# Mutating a helical minibinder against a GntR-type helix-turn-helix domain

The starting design was a 64-residue minibinder that lay with two helices against a largely helical face of its target, an HTH gntR-type domain-containing protein from unclassified Candidatus Omnitrophota.

Target sequence: MINFSIKFQSGVPIYEQIIYAVKKAIVSEQLRPGDTFPSVRELSKDLRINPNTAQKVIAHLVREKLLIIKPGIGSVVSELKEATDLQRKEILDTEIEKLVVEAKRLLINKKEVIDAVKSHWNLDNEE

Starting binder sequence: SDRIEEIIREFADNKAEMLKDFREDIKENPGGEEAKTIILLYERNFADLFEYYLEKLLEELESQ

Computed backbone of the complex, before any changes:
């Protein structure tokens, strides 16, 4: 049974928070390749969200190839794959630049940022 | 009852929105393999939507 406990924060779209929680569960191996993912109905009931929000979450995860559809079974967690060139550029160029600009604006030094990255990279004891 | 009618209306509204999303996803992914994936996804999601609202209606009837 997959535990989908999420603390929702105001000001951020709910479906984005659910998508992030799923990605986090995948990289921490709480969700493993071959695991069944909740249906729209199950997700809606477990998280108390509108079925269309649940559908948008599942559709997004299928589009990112984090879920695959197996007829007769439902949505199944996919194997992790190496980033495409576009995905690599989005992370290493675009998102990192945004992080650095905001950190510099807030006078957070480079060492603090690097230390935080190292801390989060080791997923195995912060939860 | 008013509660039952409200649930049926909500079902109709969510179904219409899901159909709109299906249309948009097909337009954005016209390739055969990607289109096939989208059809399978929405086949499941429409069935789940129906089951969700059937259960909601049954729960309402039992609470009266």
């Amino acid at each position: 049974m997959i535990n989908f406990s999420i603390k929702f924060q105001s000001g951020v779209p709910i479906y984005e928070q659910i998508i992030y929680a799923v990605k986090k569960a995948i990289v921490s191996e709480q969700l493993r390749p071959g695991d069944t993912f909740p249906s729209v109905r199950e997700l809606s009931k477990d998280l108390r969200i509108n079925p269309n929000t649940a559908q948008k979450v599942i559709a997004h995860l299928v589009r990112e190839k984090l879920l695959i559809i197996k007829p007769g079974i439902g949505s199944v967690v996919s194997e992790l794959k190496e980033a495409t060139d576009l995905q690599r550029k989005e992370i290493l160029d675009t998102e990192i630049e945004k992080l650095v600009v905001e950190a510099k604006r807030l006078l957070i030094n480079k060492k603090e940022v690097i230390d935080a990255v190292k801390s989060h990279w080791n997923l195995d004891n912060e939860e | 009852s008013d509660r039952i009618e409200e649930i049926i209306r909500e079902f109709a509204d969510n179904k219409a929105e899901m159909l709109k999303d299906f249309r948009e996803d097909i337009k954005e992914n016209p390739g055969g393999e990607e289109a096939k994936t989208i059809i399978l996804l929405y086949e499941r999601n429409f069935a789940d939507l129906f089951e969700y609202y059937l259960e909601k209606l049954l729960e309402e009837l039992e609470s009266q």

All structures and effects described here came from computational prediction, and none was confirmed by experiment.

On the binder's first helix, Asn14 and Glu17 hydrogen-bonded to target Asn52, Met18 rested on target Gln55, and acidic residues paired with target Lys56 and Arg63. The second helix ran from target Ile69 and Pro71, past Val40 and Gln55, to Pro51, Arg41 and Lys45. Each candidate carried one or more binder mutations and was compared with the baseline, the best design up to that point.

## 1. Position 48

Asp48→Gly outperformed the starting design in silico and became the baseline. The aspartate, on the second helix, had rested on target Val40 and hydrogen-bonded to its backbone, whereas glycine only grazed Val40 and Arg41. On the first helix, Asn14 gained a backbone hydrogen bond to target Asn52, and Glu17 lost its bond to that residue. Removing the side chain may have let the helix settle more comfortably, or spared the cost of partly burying a charge.

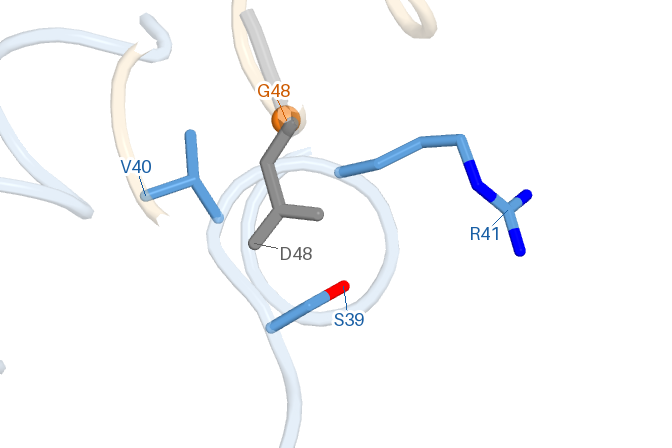
Asp48→Gly beside target Ser39, Val40 and Arg41, with the old side chain in gray, the new one in orange and target residues in blue. Dashes in these pictures mark polar contacts in a single prediction; the description keeps to bonds found in a majority of the models.

## 2. Position 18

Met18→Leu gave a poorer predicted binder and was dropped. Both side chains lay against target Gln55 from the first helix. However, binder Asn14 lost its hydrogen bond to target Asn50 and its backbone bond to Asn52, while binder Tyr42 lost its bond to Gln55. Branched leucine may have shifted the local fit in this background, although its own contact offered no explanation.

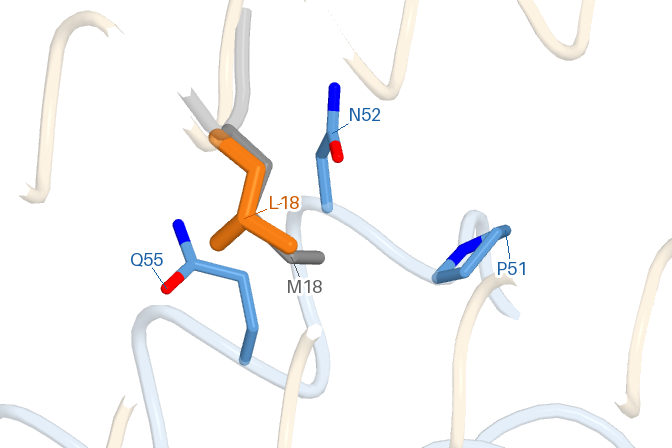
Met18→Leu with target Pro51, Asn52 and Gln55.

## 3. Positions 10, 14 and 41

Glu10→Asp + Asn14→Pro + Leu41→Arg underperformed by a wide margin in silico, and no reliable binding arrangement emerged. In the baseline, Glu10 had only brushed target Asn50, Asn14 had hydrogen-bonded to Asn50 and Asn52, and Leu41 had covered Ala59 and Ile69. Proline could have distorted the first helix, and arginine would have brought charge onto a nonpolar patch. The damage could not be assigned to any one mutation, and none was kept.

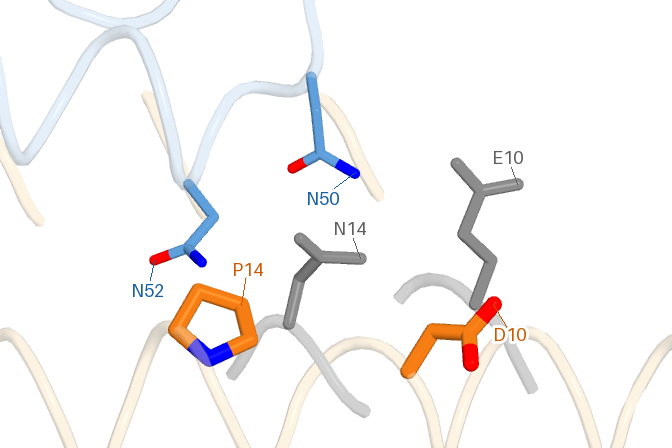
Asn14→Pro and Glu10→Asp near target Asn50 and Asn52.

## 4. Position 55

With Glu55→His, the design was expected to be a weaker binder, so the baseline stood. The glutamate, late in the second helix, had formed salt bridges with target Arg41 and Lys45. Histidine merely leaned on Arg41, and a restored hydrogen bond from binder Glu17 to target Asn52 did not compensate. This basic patch appeared to favor a negative charge, which histidine cannot supply.

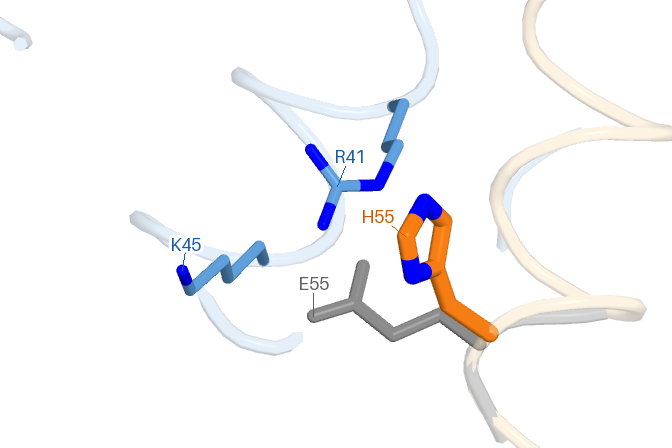
Glu55→His facing target Arg41 and Lys45.

## 5. Position 45

Asn45→Pro produced a far poorer predicted binder and was discarded. The asparagine had nestled against target Val40 and Gln55, while the mutant could not be placed on the target with any certainty. Proline lacks the backbone NH needed for helical hydrogen bonding, so it probably disrupted the middle of the second helix as well as displacing a well-fitted side chain.

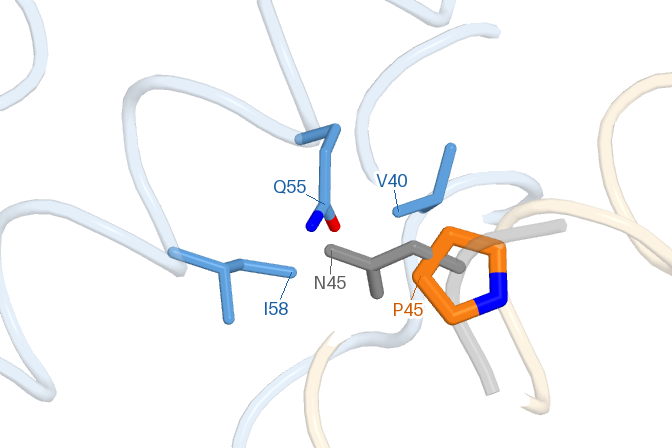
Asn45→Pro among target Val40, Gln55 and Ile58.

## 6. Position 44

Arg44→Tyr was expected to be a stronger binder and was carried forward. From the second helix, arginine had contacted only target Gly74. Tyrosine reached Ser39 and Ile69 as well, and binder Leu41 gained contact with target Ile58. A flat, neutral ring plausibly suited this uncharged surface better than a flexible, positively charged chain.

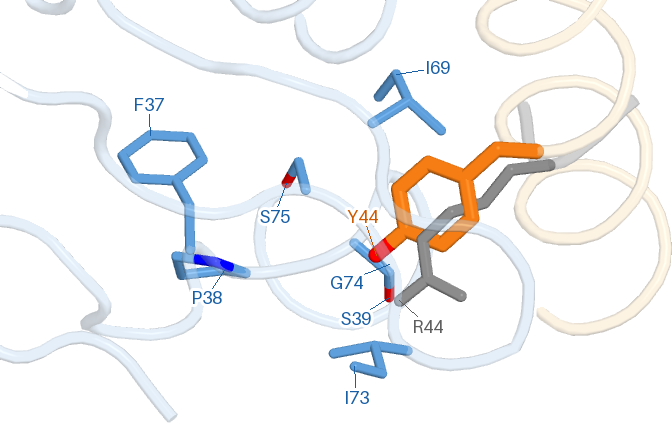
Arg44→Tyr near target Ser39, Ile69, Gly74 and Ser75.

## 7. Position 51

Glu51→Gln performed on a par with the baseline in silico and was not adopted. Both residues lay against target Arg41 from the second helix. The glutamate had not formed a salt bridge there, which may be why a neutral amide of similar shape served equally well.

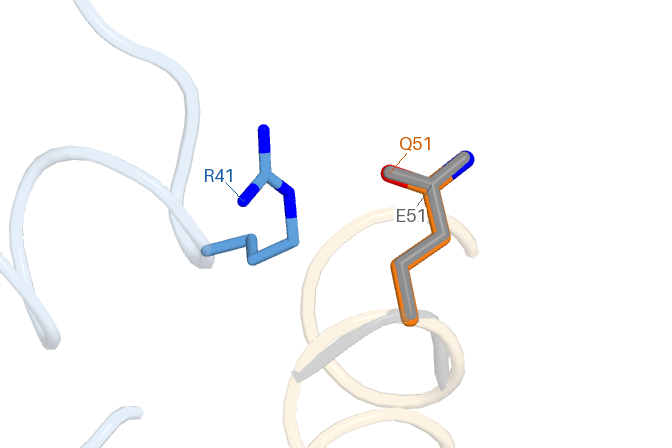
Glu51→Gln next to target Arg41.

## 8. Position 52

Tyr52→Val underperformed in silico, and the tyrosine was retained. Its ring had spanned target Arg41, Ser44 and Pro51, but valine no longer reached Ser44. Binder Glu51 also lost contact with target Arg41, although binder Glu34 gained a salt bridge to target Lys65. Valine was probably too small to cover this site, and its β-branched shape is also less favorable in a helix.

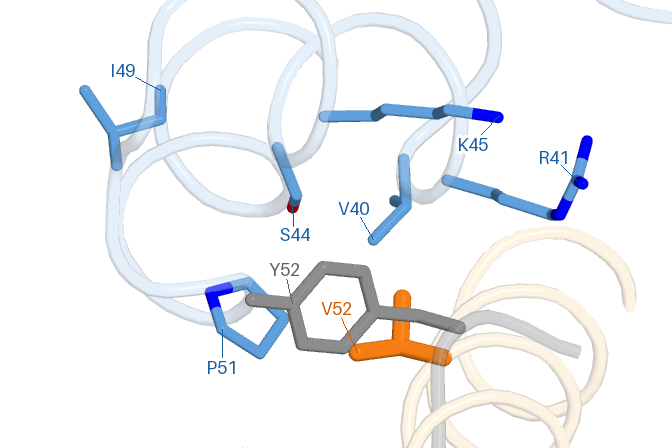
Tyr52→Val with target Arg41, Ser44, Lys45 and Pro51.

## 9. Position 59

Glu59→Trp was neither a better nor a poorer predicted binder and was set aside. The glutamate, near the end of the second helix, had made only marginal contact with target Lys45, and tryptophan found no lasting partner. A large aromatic group evidently added little at the margin of the interface.

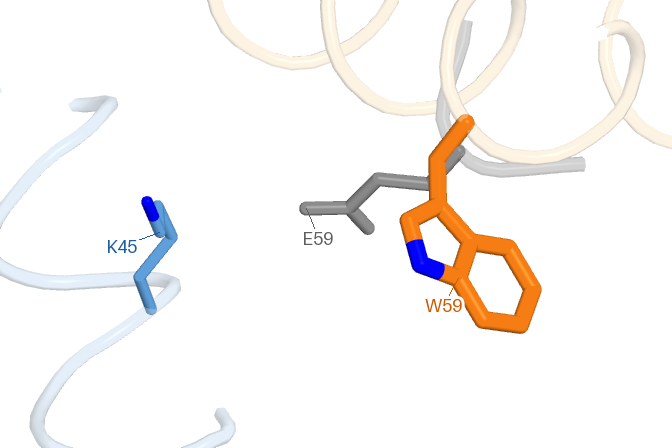
Glu59→Trp near target Lys45.

## 10. Position 45

The Asn45→Asp candidate was expected to be a much weaker binder and was rejected. Aspartate still touched target Val40 and Gln55 and even added a hydrogen bond to Gln55. Meanwhile, binder Asn14 lost its bond to target Asn50 and its backbone bond to Asn52, and binder Tyr42 lost its bond to Gln55. Since the two side chains are nearly identical in shape, the likely costs were burying a negative charge and losing the amide's hydrogen-bond donor.

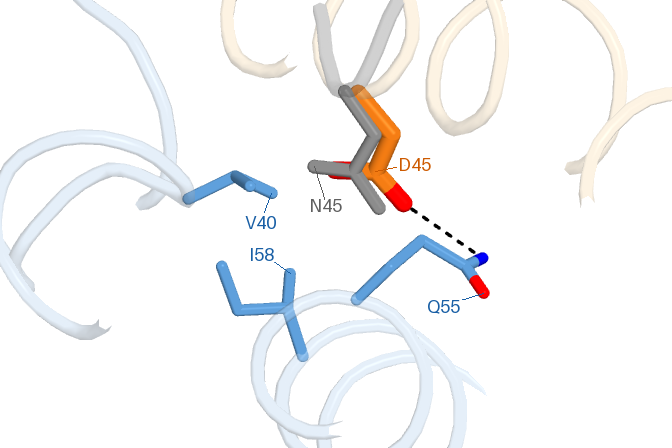
Asn45→Asp among target Val40, Gln55 and Ile58.

## 11. Positions 41, 45 and 52

Leu41→Tyr + Asn45→Tyr + Tyr52→Asp yielded a much poorer predicted binder, with no credible modelled complex, and went no further. Leu41 had covered target Ile58, Ala59 and Ile69; Asn45 had met Val40 and Gln55; and Tyr52 had spanned Arg41, Ser44 and Pro51. The new rings may have crowded the center of the interface while aspartate left the Pro51 site poorly covered, but these effects could not be separated.

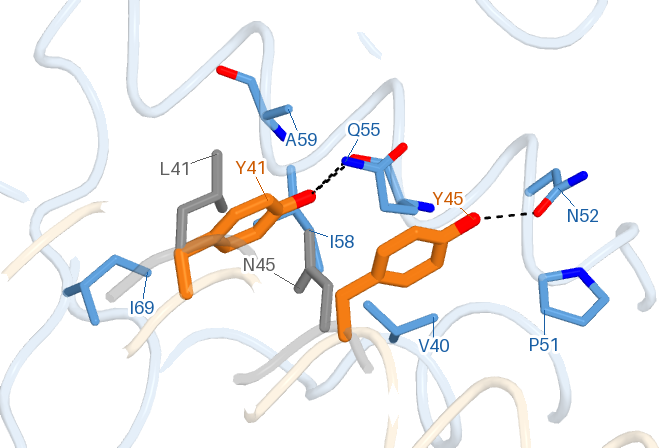
Leu41→Tyr and Asn45→Tyr with target Val40, Gln55, Ile58, Ala59 and Ile69.

## 12. Positions 9, 14 and 43

Arg9→Glu + Asn14→Gln + Glu43→Ser roughly matched the baseline in silico and did not replace it. Positions 9 and 43 stayed clear of the target before and after. Gln14 kept hydrogen bonds to target Asn52 and lay against Asn50 and Pro51, though it lost the bond to Asn50. Binder Met18 gained a backbone hydrogen bond to Asn52. The longer amide appeared to be tolerated, at least in this combination.

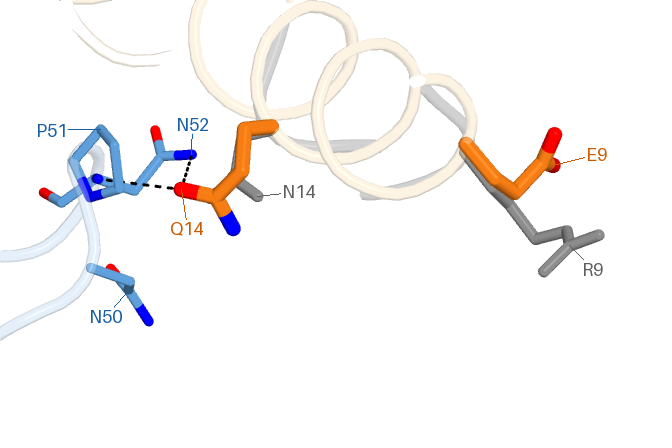
Asn14→Gln and Arg9→Glu, shown with target Asn50, Pro51 and Asn52.

## 13. Position 44

Tyr44→Phe was expected to bind about as well as the baseline, which kept its tyrosine. Phenylalanine retained contact with target Gly74 but not with Ser39 or Ile69. The earlier gain over arginine therefore seemed to owe more to having a neutral aromatic ring than to the hydroxyl or those additional contacts.

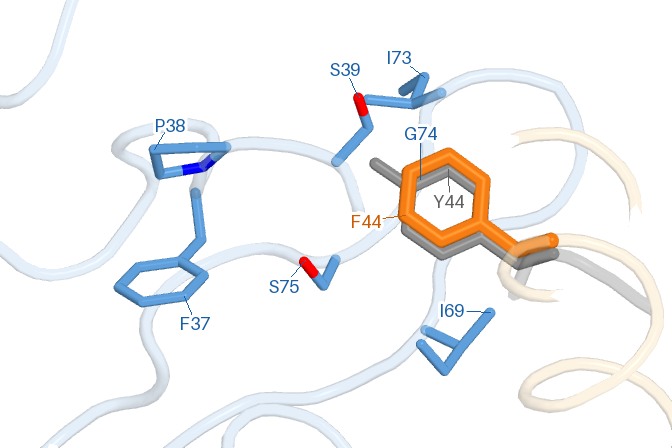
Tyr44→Phe near target Ser39, Ile69, Gly74 and Ser75.

## 14. Position 14

Asn14→Tyr gave an equivalent predicted binder and was not retained. The ring lay on target Pro51 and Asn52, replacing hydrogen bonds to Asn50 and Asn52. Binder Leu41 reached target Val62, and binder Asn45 bonded to the backbone of Gln55, while binder Glu17 and Tyr42 lost contact with Asn52 and Gln55, respectively. The hydrogen bonds of Asn14 and Tyr42 thus looked replaceable, so their loss alone was unlikely to explain the results for Met18→Leu and Asn45→Asp.

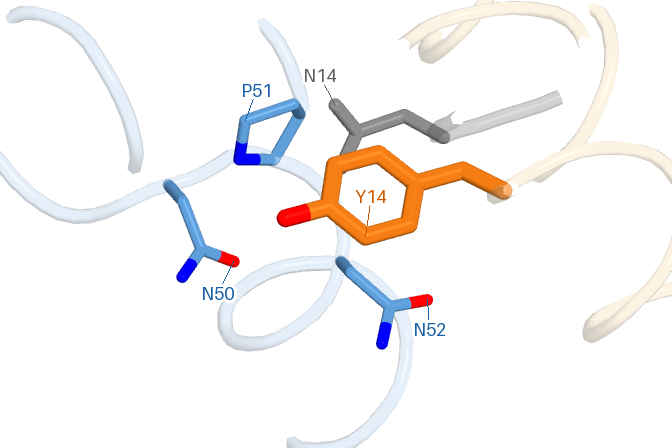
Asn14→Tyr beside target Asn50, Pro51 and Asn52.

## 15. Positions 18, 49 and 55

Met18→Leu + Leu49→Met + Glu55→Asp outperformed the baseline in silico, and all three mutations were carried forward. Leu18 still rested on target Gln55, Met49 extended its position's contact from target Pro51 to Asn52, and Asp55 preserved the salt bridges to Arg41 and Lys45. Around target Gln55, binder Tyr42 lost contact, but binder Asp21 gained a hydrogen bond and Asn45 bonded to the backbone. Binder Tyr52 also reached target Lys45.

No single mutation could be credited. Leu18 had been unfavorable alone in an earlier baseline, so either its new surroundings suited it or the other mutations outweighed its cost.

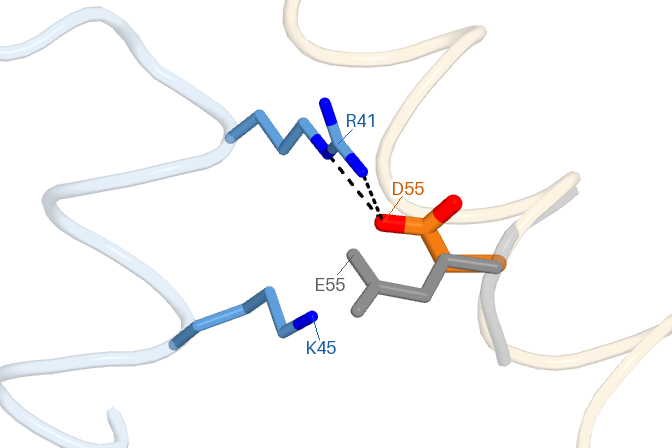
Glu55→Asp facing target Arg41 and Lys45.

## 16. Position 46

Phe46→Met made no appreciable difference in silico, and the baseline was unchanged. Neither side chain at this second-helix position engaged the target consistently, so exchanging one hydrophobic residue for another had little opportunity to alter the interface.

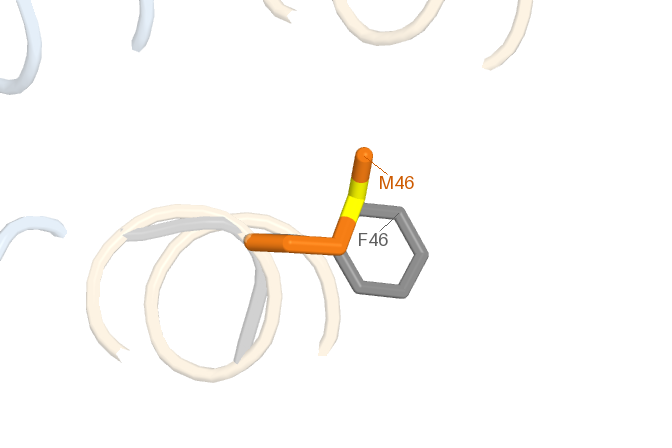
Phe46→Met, with no target residue near enough to be drawn.

## 17. Positions 34, 38 and 62

Glu34→Asp + Ile38→Val + Glu62→Arg was a comparable predicted binder and was not adopted. The shorter Asp34 lost the salt bridge to target Lys65, positions 38 and 62 remained without a regular target contact, and binder Leu40 picked up target Ile69. The Lys65 salt bridge appeared dispensable in this combination.

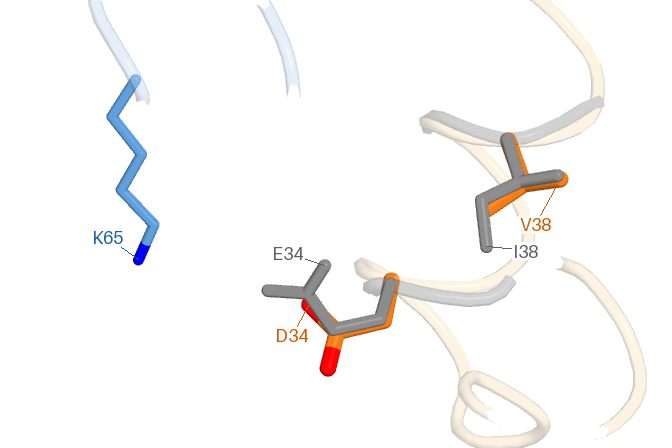
Glu34→Asp and Ile38→Val, shown with target Lys65.

## The resulting design and the target's preferences

The best design was candidate 15, which carried Met18→Leu + Arg44→Tyr + Asp48→Gly + Leu49→Met + Glu55→Asp. It was a far better predicted binder than the starting design, and its interface was modelled with confidence.

Final binder sequence: SDRIEEIIREFADNKAELLKDFREDIKENPGGEEAKTIILLYEYNFAGMFEYYLDKLLEELESQ

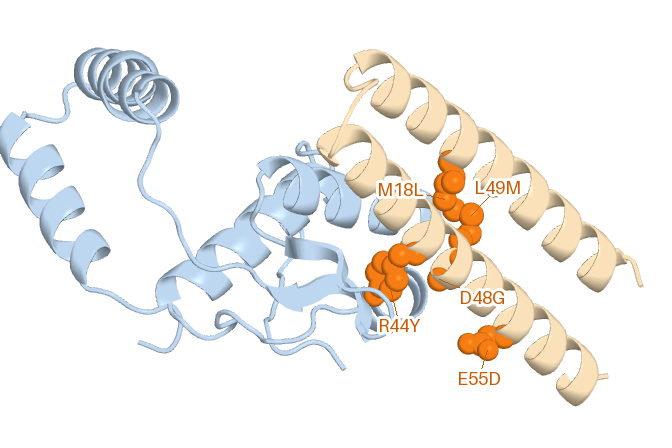
The whole final complex, with the target in pale blue, the binder in pale orange and side chains that differ from the start as orange spheres.

On the binder's first helix, the predictions accepted asparagine, glutamine or tyrosine at position 14, beside target Asn52. Glu17, Asp21 and Asp25 complemented target Lys56 and Arg63, but their importance went untested. Peripheral and noncontacting positions offered no evident gain.

The clearest preferences lay along the second helix. The predictions favored a small neutral amide at position 45, against target Val40, Gln55 and Ile58; an aromatic ring at 44, over Gly74; and glycine rather than aspartate at 48. They also favored a large ring at 52, across target Arg41, Ser44 and Pro51, and an acid at 55, facing Arg41 and Lys45. Leu41 covered the nonpolar patch of target Ile58, Ala59, Val62 and Ile69, and Met49 covered Pro51, although neither position was varied alone. The changes to avoid, according to the predictions, were proline within the contacting helices, negative charge at 45, a small residue at 52 and loss of the acid at 55.